# A helical minibinder against a HIT domain-containing protein

The target is a HIT domain-containing protein from Cuniculiplasma.

Target sequence: MVSLLEKCVFCSNVVTGKDAHIFYRTSTVIGFMDKYPVEEGHVLIIPSKHYENIFDIDSEVYLEIQQAAKKIASVLRDVFEADGINIGQNNGECARQMVMHYHLHIIPRHCGREIGWNRLQQSEEELENDCRRIEKRLNEINNID

Starting binder: SRERLRRAFEISISMFNEMLGYLSEYLRLSEEDVRELREAALASREEFEEAAERIIALAKDEKEKNRVEDLLIMIYQHAERALRILEEERRNN

Predicted starting complex, target first:
Amino acid sequence: MVSLLEKCVFCSNVVTGKDAHIFYRTSTVIGFMDKYPVEEGHVLIIPSKHYENIFDIDSEVYLEIQQAAKKIASVLRDVFEADGINIGQNNGECARQMVMHYHLHIIPRHCGREIGWNRLQQSEEELENDCRRIEKRLNEINNID
Amino acid sequence: SRERLRRAFEISISMFNEMLGYLSEYLRLSEEDVRELREAALASREEFEEAAERIIALAKDEKEKNRVEDLLIMIYQHAERALRILEEERRNN
């Protein structure tokens, strides 16, 4: 009720695993499907600990996120047959940061499609299916190494 | 300045409307439901909580309820930011 409206939606649902499609998890980093994607395969990477944005996140955690992003971007390119990848972050209200928990966006893009910023209505089933495809490919890469 | 405050207000309202629009499409809300929720969010926390409870009741199962709750949290937080900016502008007048 009152405390609900003050909660961080990422801490409440993603860090806990309560309501998220997670394909990558370490003690410090979580990779999961954006529930409000601008493109199929749009994912987020966050720290497990709550940091508001780039201005307060611990540098070591920030670097771990960027290292994970590099690997995940390659997987998304393969899984979604993307022609390109957008990687971005919004830090601060006036930069349009939607959730006040640091998060890095990774978005597959295709030349034959208009590159837009309108959100898609993807079903939980579609998100879960995409999540499992990403996870499977990540596991294949790790097994080779 | 007042121009910076006006622009900040517009950004917060834009994000509020974006997530309200998403929720509306997600649950196929009536125009009346959307209007009531928008008005409540810009009126008070208490009015928003009451309107939010009615919207949560429309969810079909626990998974949909969780999604609706998250959307309502984001909607409220951006509305609350917009209202704080408006109050700051009023003090400067």

All structures and binding outcomes here are computed predictions, and none has been measured experimentally.

## The surface around target K35, Y36 and R119

The first trial makes the binder substitutions F48R/R67F. F48 rests on target L5, while R67 lies against target K35 and Y36 and forms a salt bridge with target E124. Predicted binding is reduced. F67 keeps the packing but cannot pair with E124, and R48 only grazes L5. Losing either the ion pair or the hydrophobic contact could be responsible.

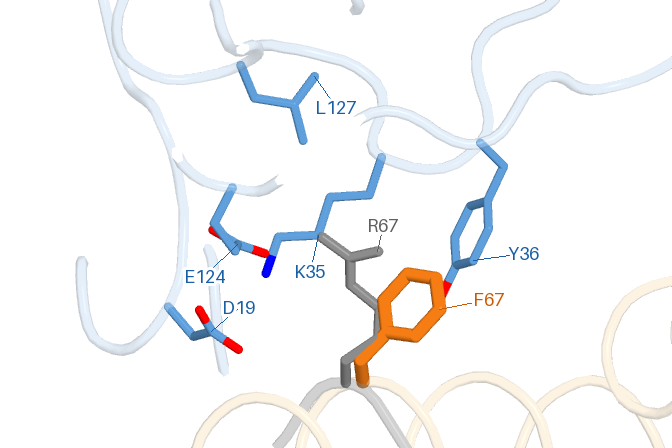
R67F beside target K35, Y36 and E124, with the old side chain in gray, the new one in orange and target residues in blue. Throughout, dashed lines are the polar contacts of just the one model drawn; some don't hold up in repeat predictions, and the text doesn't count them.

The next trial is D70I/L71G. D70 touches target V9, hydrogen-bonds to N13 and pairs with K35, close to the like-charged D19; L71 leans on target Y36. The variant scores below the starting design. I70 offers only packing where there were polar bonds, and G71 hardly reaches Y36. Glycine also tends to loosen a helix, so both substitutions are plausible causes.

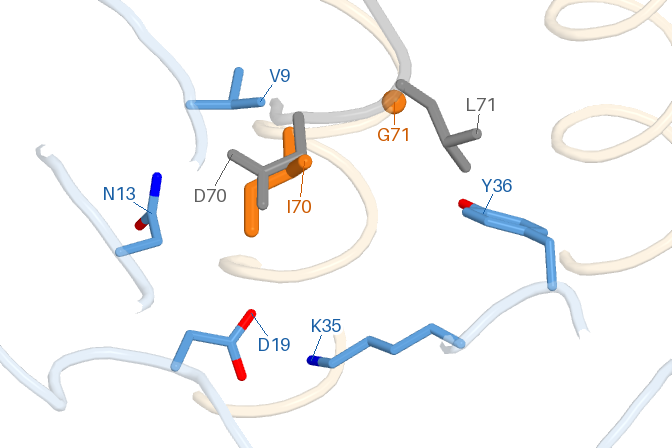
D70I/L71G among target V9, N13, K35 and Y36.

In E18V/K63Y/E69S, the best connected of the old residues is E18, which forms salt bridges with target R96 and R119. K63 just brushes target D19 and E124, and E69 target L4. The result is a predicted loss. Y63 settles against E124 and S69 makes no lasting contact, while V18 leaves both arginines without their acidic partner, probably the larger cost.

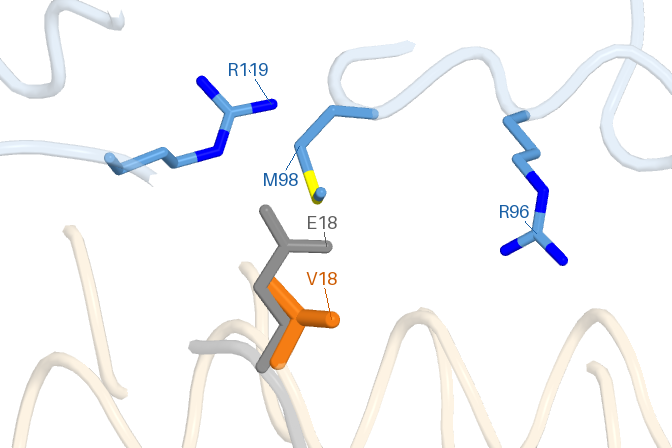
E18V near target R96, M98 and R119.

E25A/D70E/Y76A shortens E25, which lies on target Q121, and Y76, which lies on target L5, and lengthens D70, the partner of target N13 and K35. The modelled interface improves, and this design becomes the current lead. Both alanines make little contact. E70 retains the bonds to N13 and K35, adds packing and a hydrogen bond with target Y36, and no longer sits close to target D19. The extra methylene seems to place the charge better, although the helix-favoring alanines may also contribute.

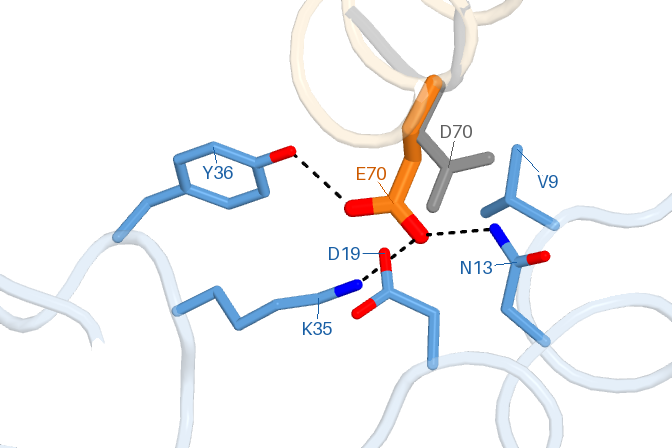
D70E with target N13, D19, K35 and Y36.

## Helices 1 and 4 along the target's loops

S14D/Q77E introduces acids on both helices. S14 hydrogen-bonds to target R96, and Q77 to the backbone of target L5 and K7. Predicted binding is essentially unchanged, so the current lead stays. D14 forms a salt bridge with R96, but binder E18 loses its own, and E77 gives up the backbone bonds. The new ion pair appears to replace an existing one, and gains and losses may cancel.

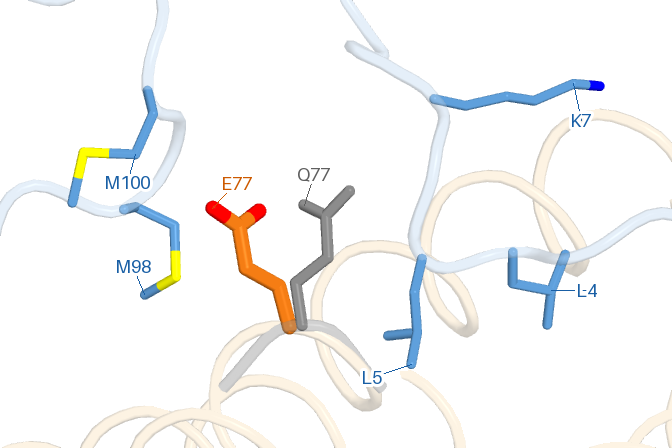
Q77E near target L5, K7, M98 and M100.

E18R/Y22L/K63Y alters E18, paired with target R96 and R119, and K63, which skims target E124. It also replaces Y22, which nestles among target Y36, R119 and Q121 and hydrogen-bonds to L120 and Q121. A large predicted loss follows. R18 puts a positive charge beside R119, L22 keeps some packing but none of the hydrogen bonds, and Y63 contributes little. Repulsion and the loss of the tyrosine probably compound each other.

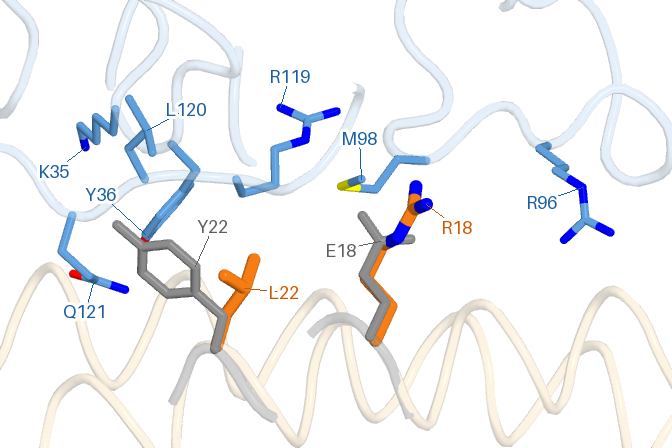
Y22L/E18R facing target Y36, R96, R119, L120 and Q121.

A25Y/M74F places aromatic rings at A25, in faint contact with target Q121, and M74, seated on target V9 and Y36. This design scores below the current lead. Y25 now lies against Q121, and F74 adds target V99 to the methionine's partners. These contacts do not explain the loss, though a rigid ring may fit less comfortably than flexible methionine.

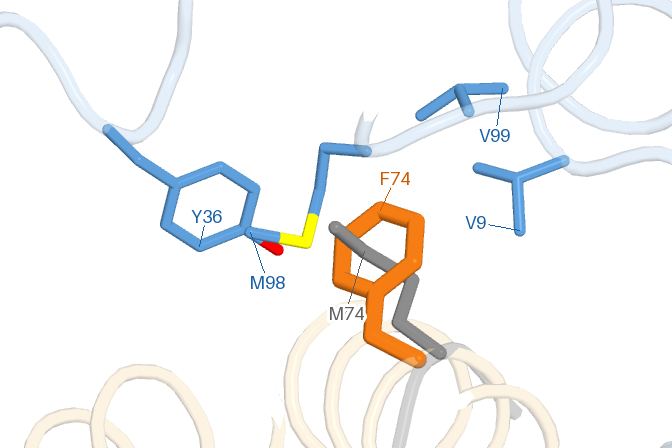
M74F among target V9, Y36, M98 and V99.

A25K/E70D/H78F changes A25 at the fringe of target Q121, E70 between target N13, K35 and Y36, and H78, which touches target M98 and hydrogen-bonds to its backbone. The modelled interface deteriorates sharply. K25 reaches Q121, but D70 loses Y36 and again approaches target D19, while F78 touches M98 without the hydrogen bond. This agrees with a preference for glutamate at 70, though the missing histidine may matter as much or more.

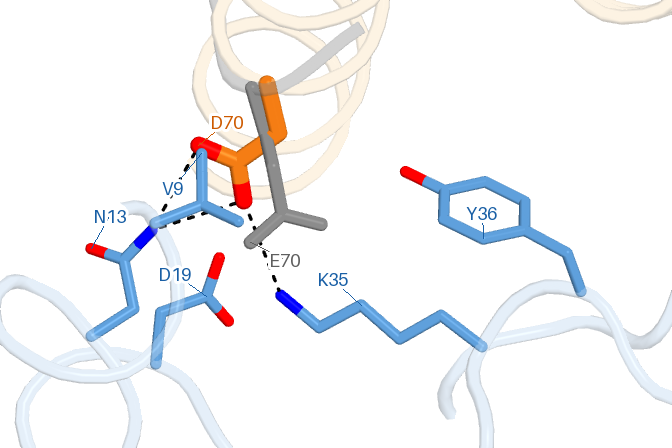
E70D with target N13, D19, K35 and Y36.

## The target's N-terminal segment

E49T/L71A/I73S involves E49, which has no consistent partner in the current lead, L71 on target Y36, and I73 on target L4, K7 and V9. Predicted binding falls. T49 picks up target M1 and S73 hydrogen-bonds to the L4 backbone, but S73 no longer covers K7 or V9, and A71 scarcely meets Y36. The added polar bond seems a poor exchange for the lost nonpolar packing.

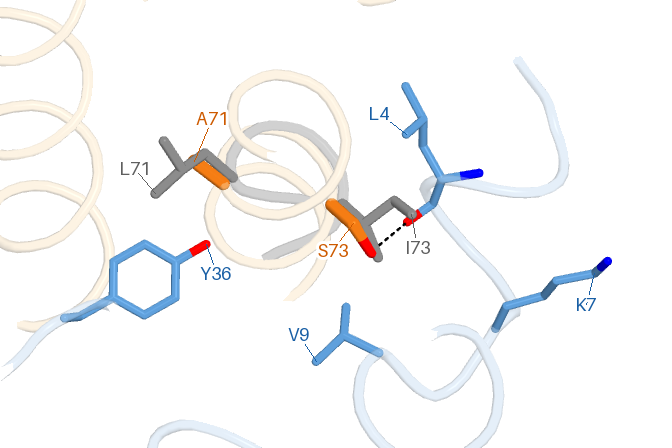
I73S/L71A opposite target L4, K7, V9 and Y36.

F48L/I73V trims F48, now only glancing off target L4, and I73, which covers target L4, K7 and V9. The trial brings a predicted gain, and both substitutions pass into the current lead. L48 sits against L4, V73 keeps the isoleucine's partners, and binder E49 now touches target V2 and hydrogen-bonds to the L4 backbone. Smaller hydrophobic side chains may let the target's N-terminus settle closer, but neither is tested alone.

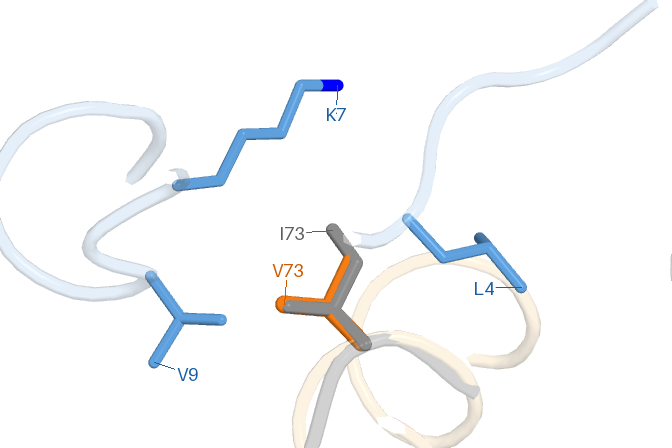
I73V against target L4, K7 and V9.

## The edge at target Y36, Q121 and E124

Y22F/Y26R replaces neighboring tyrosines on helix 1. Y22 packs among target Y36, R119 and Q121, with hydrogen bonds to Q121 and the backbone of K35 and L120; Y26 rests on target Q121. The variant scores far below the current lead. F22 preserves the packing but loses the hydrogen bonds, and R26 trades Q121 for a salt bridge with target E124. As with Y22L, the missing hydroxyl is a likely cause, since it can fasten the ring to the target's main chain.

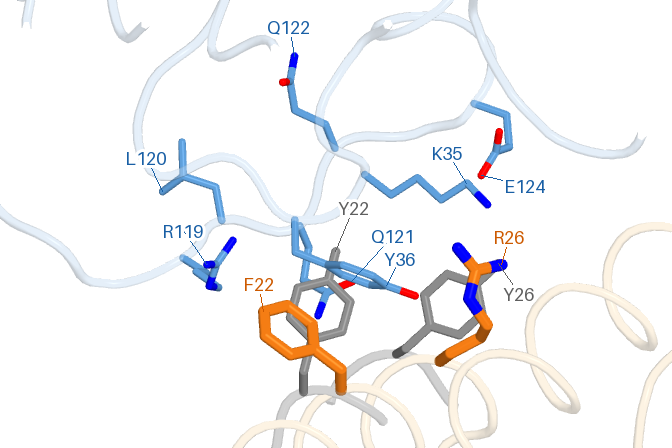
Y22F/Y26R beside target K35, L120, Q121 and E124.

In A25N/R67W/L71I, A25 starts out grazing target Q121, R67 lies on target K35 and Y36 while pairing with E124, and L71 abuts target Y36. The modelled interface deteriorates. N25 remains peripheral and I71 still meets Y36. W67 spreads over K35, Y36, E124 and L127 and hydrogen-bonds to Y36, yet has no salt bridge, and binder Y22 loses its bond to target L120. As with F67, an aromatic surface may not make up for arginine's charge.

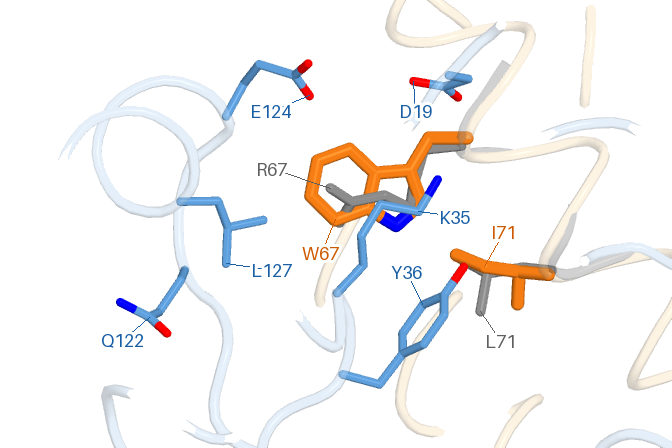
R67W/L71I near target K35, Y36, E124 and L127.

A25K/Y26R/V73I alters A25 and Y26, respectively near and against target Q121, and V73 on target L4, K7 and V9. Predicted binding is reduced. K25 contacts Q121, R26 pairs with target E124, and I73 has the same partners as valine, but the binder's helix 3 loses contacts with target M1 and V2. Bulk at 73 may disturb that segment, or R26 may be the liability. The milder loss than with Y22F/Y26R also supports a role for the Y22 hydroxyl.

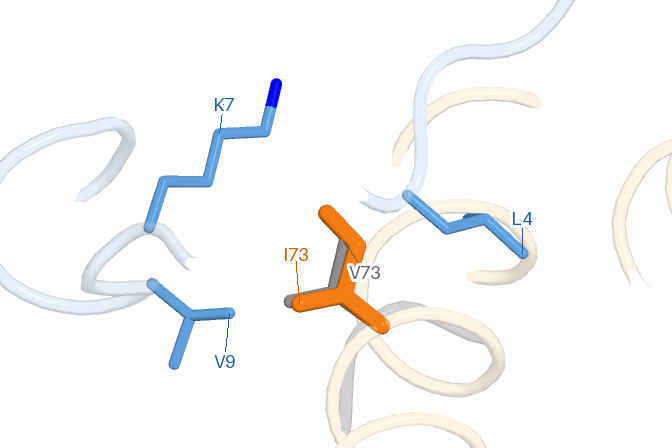
V73I next to target L4, K7 and V9.

Y26R/L71V/V73I again replaces Y26 on target Q121 and V73 on target L4, K7 and V9, this time together with L71 on target Y36. Here too there is a predicted loss. V71 and I73 keep their partners, R26 makes only fleeting contacts, and binder Y22 loses its bonds to the backbone of target K35 and L120. Y22 also loses the L120 bond with G71, A71 and I71, suggesting that leucine helps to position it.

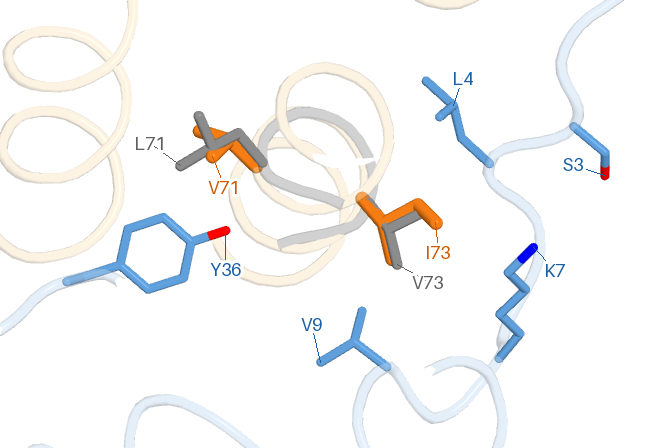
V73I/L71V with target L4, K7, V9 and Y36.

## Helices 3 and 4

I56R/Q77R/R81N changes I56, which touches target V2, Q77, bonded to the backbone of target K7, and R81, paired with target E93. The design scores below the current lead. R56 leaves V2, R77 turns to target M100, and N81 keeps only a neutral hydrogen bond and packing with E93. Binder E53 also releases the backbone of target M1 and V2, so a looser hold on the N-terminus is one likely reason.

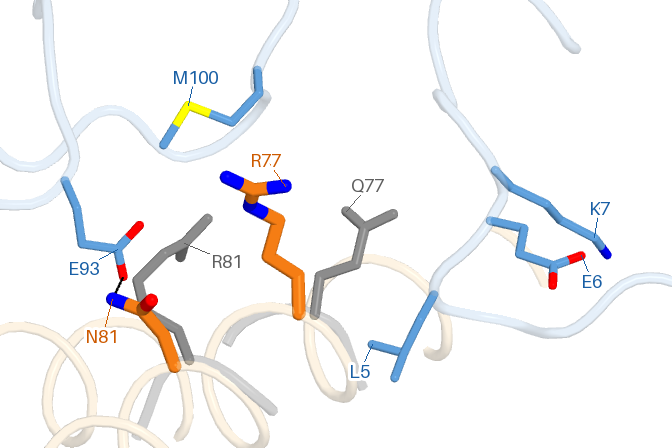
Q77R/R81N near target K7, E93 and M100.

R45M/N66H/R84N acts on scattered sites: R45 on target L5, N66 on target D19, and R84 in a salt bridge with target E93. Predicted binding drops steeply. The variant cannot be placed reliably on the target, so its contacts offer no explanation. Removing both arginines makes the binder more negative, which might matter near E93, but no single substitution can be blamed.

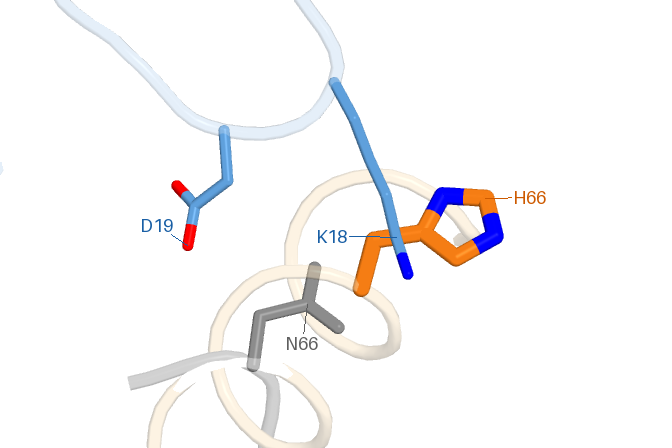
N66H near target K18 and D19, with the variant laid onto the current lead's pose.

E49V/L71M/M74A replaces E49, which lies along target M1, V2 and L4 and bonds to the L4 backbone, L71 on target Y36, and M74 on target V9 and Y36. The predicted loss is large, and no dependable binding pose emerges. Valine has no side-chain group for hydrogen bonding and alanine cannot fill methionine's space, so separate parts of the interface may weaken together.

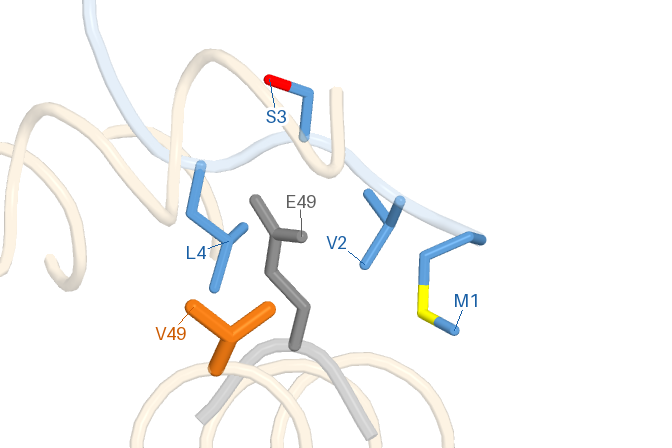
E49V beside target M1, V2, S3 and L4, with the variant laid onto the current lead's pose.

## What the target asks of a binder

The best design combines E25A/D70E/Y76A with F48L/I73V. It scores far above the starting design, and its interface is predicted with confidence.

Final binder: SRERLRRAFEISISMFNEMLGYLSAYLRLSEEDVRELREAALASREELEEAAERIIALAKDEKEKNRVEELLVMIAQHAERALRILEEERRNN

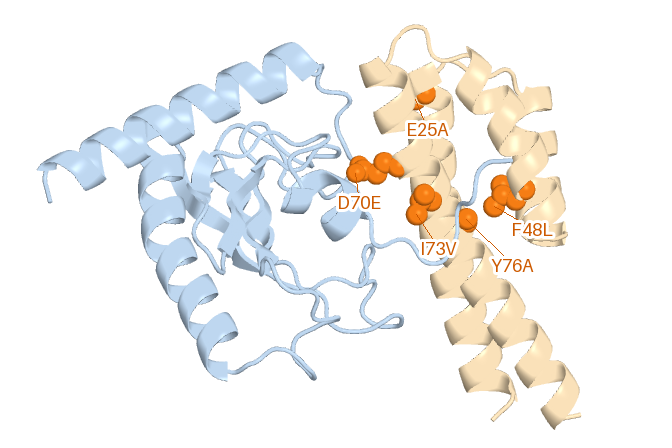
The final complex, with the target in pale blue, the binder in pale orange and side chains that differ from the start as orange spheres.

Because the substitutions come in groups, preferences at single positions remain inferences. On helix 1, the predictions favor an acid at 18 for target R96 and R119, and tyrosine at 22 to combine ring packing with bonds to the target's backbone. Tyrosine at 26 and a small residue at 25 suit the edge at target Q121.

On helix 4, they favor glutamate at 70, long enough to join target N13, K35 and Y36, and arginine at 67 for target E124. L71 and M74 supply nonpolar cover for target Y36, H78 bonds to the backbone of target M98, and R81 and R84 pair with target E93. The target's N-terminal segment appears best served by modest hydrophobic residues, such as L48, I56, V73 and A76, with E49 and E53 bonding to its main chain.

The predictions argue against placing positive charge beside target R119, stripping away groups that bond to the target's backbone, thinning the packing on target Y36, and adding aromatic bulk merely to gain contact.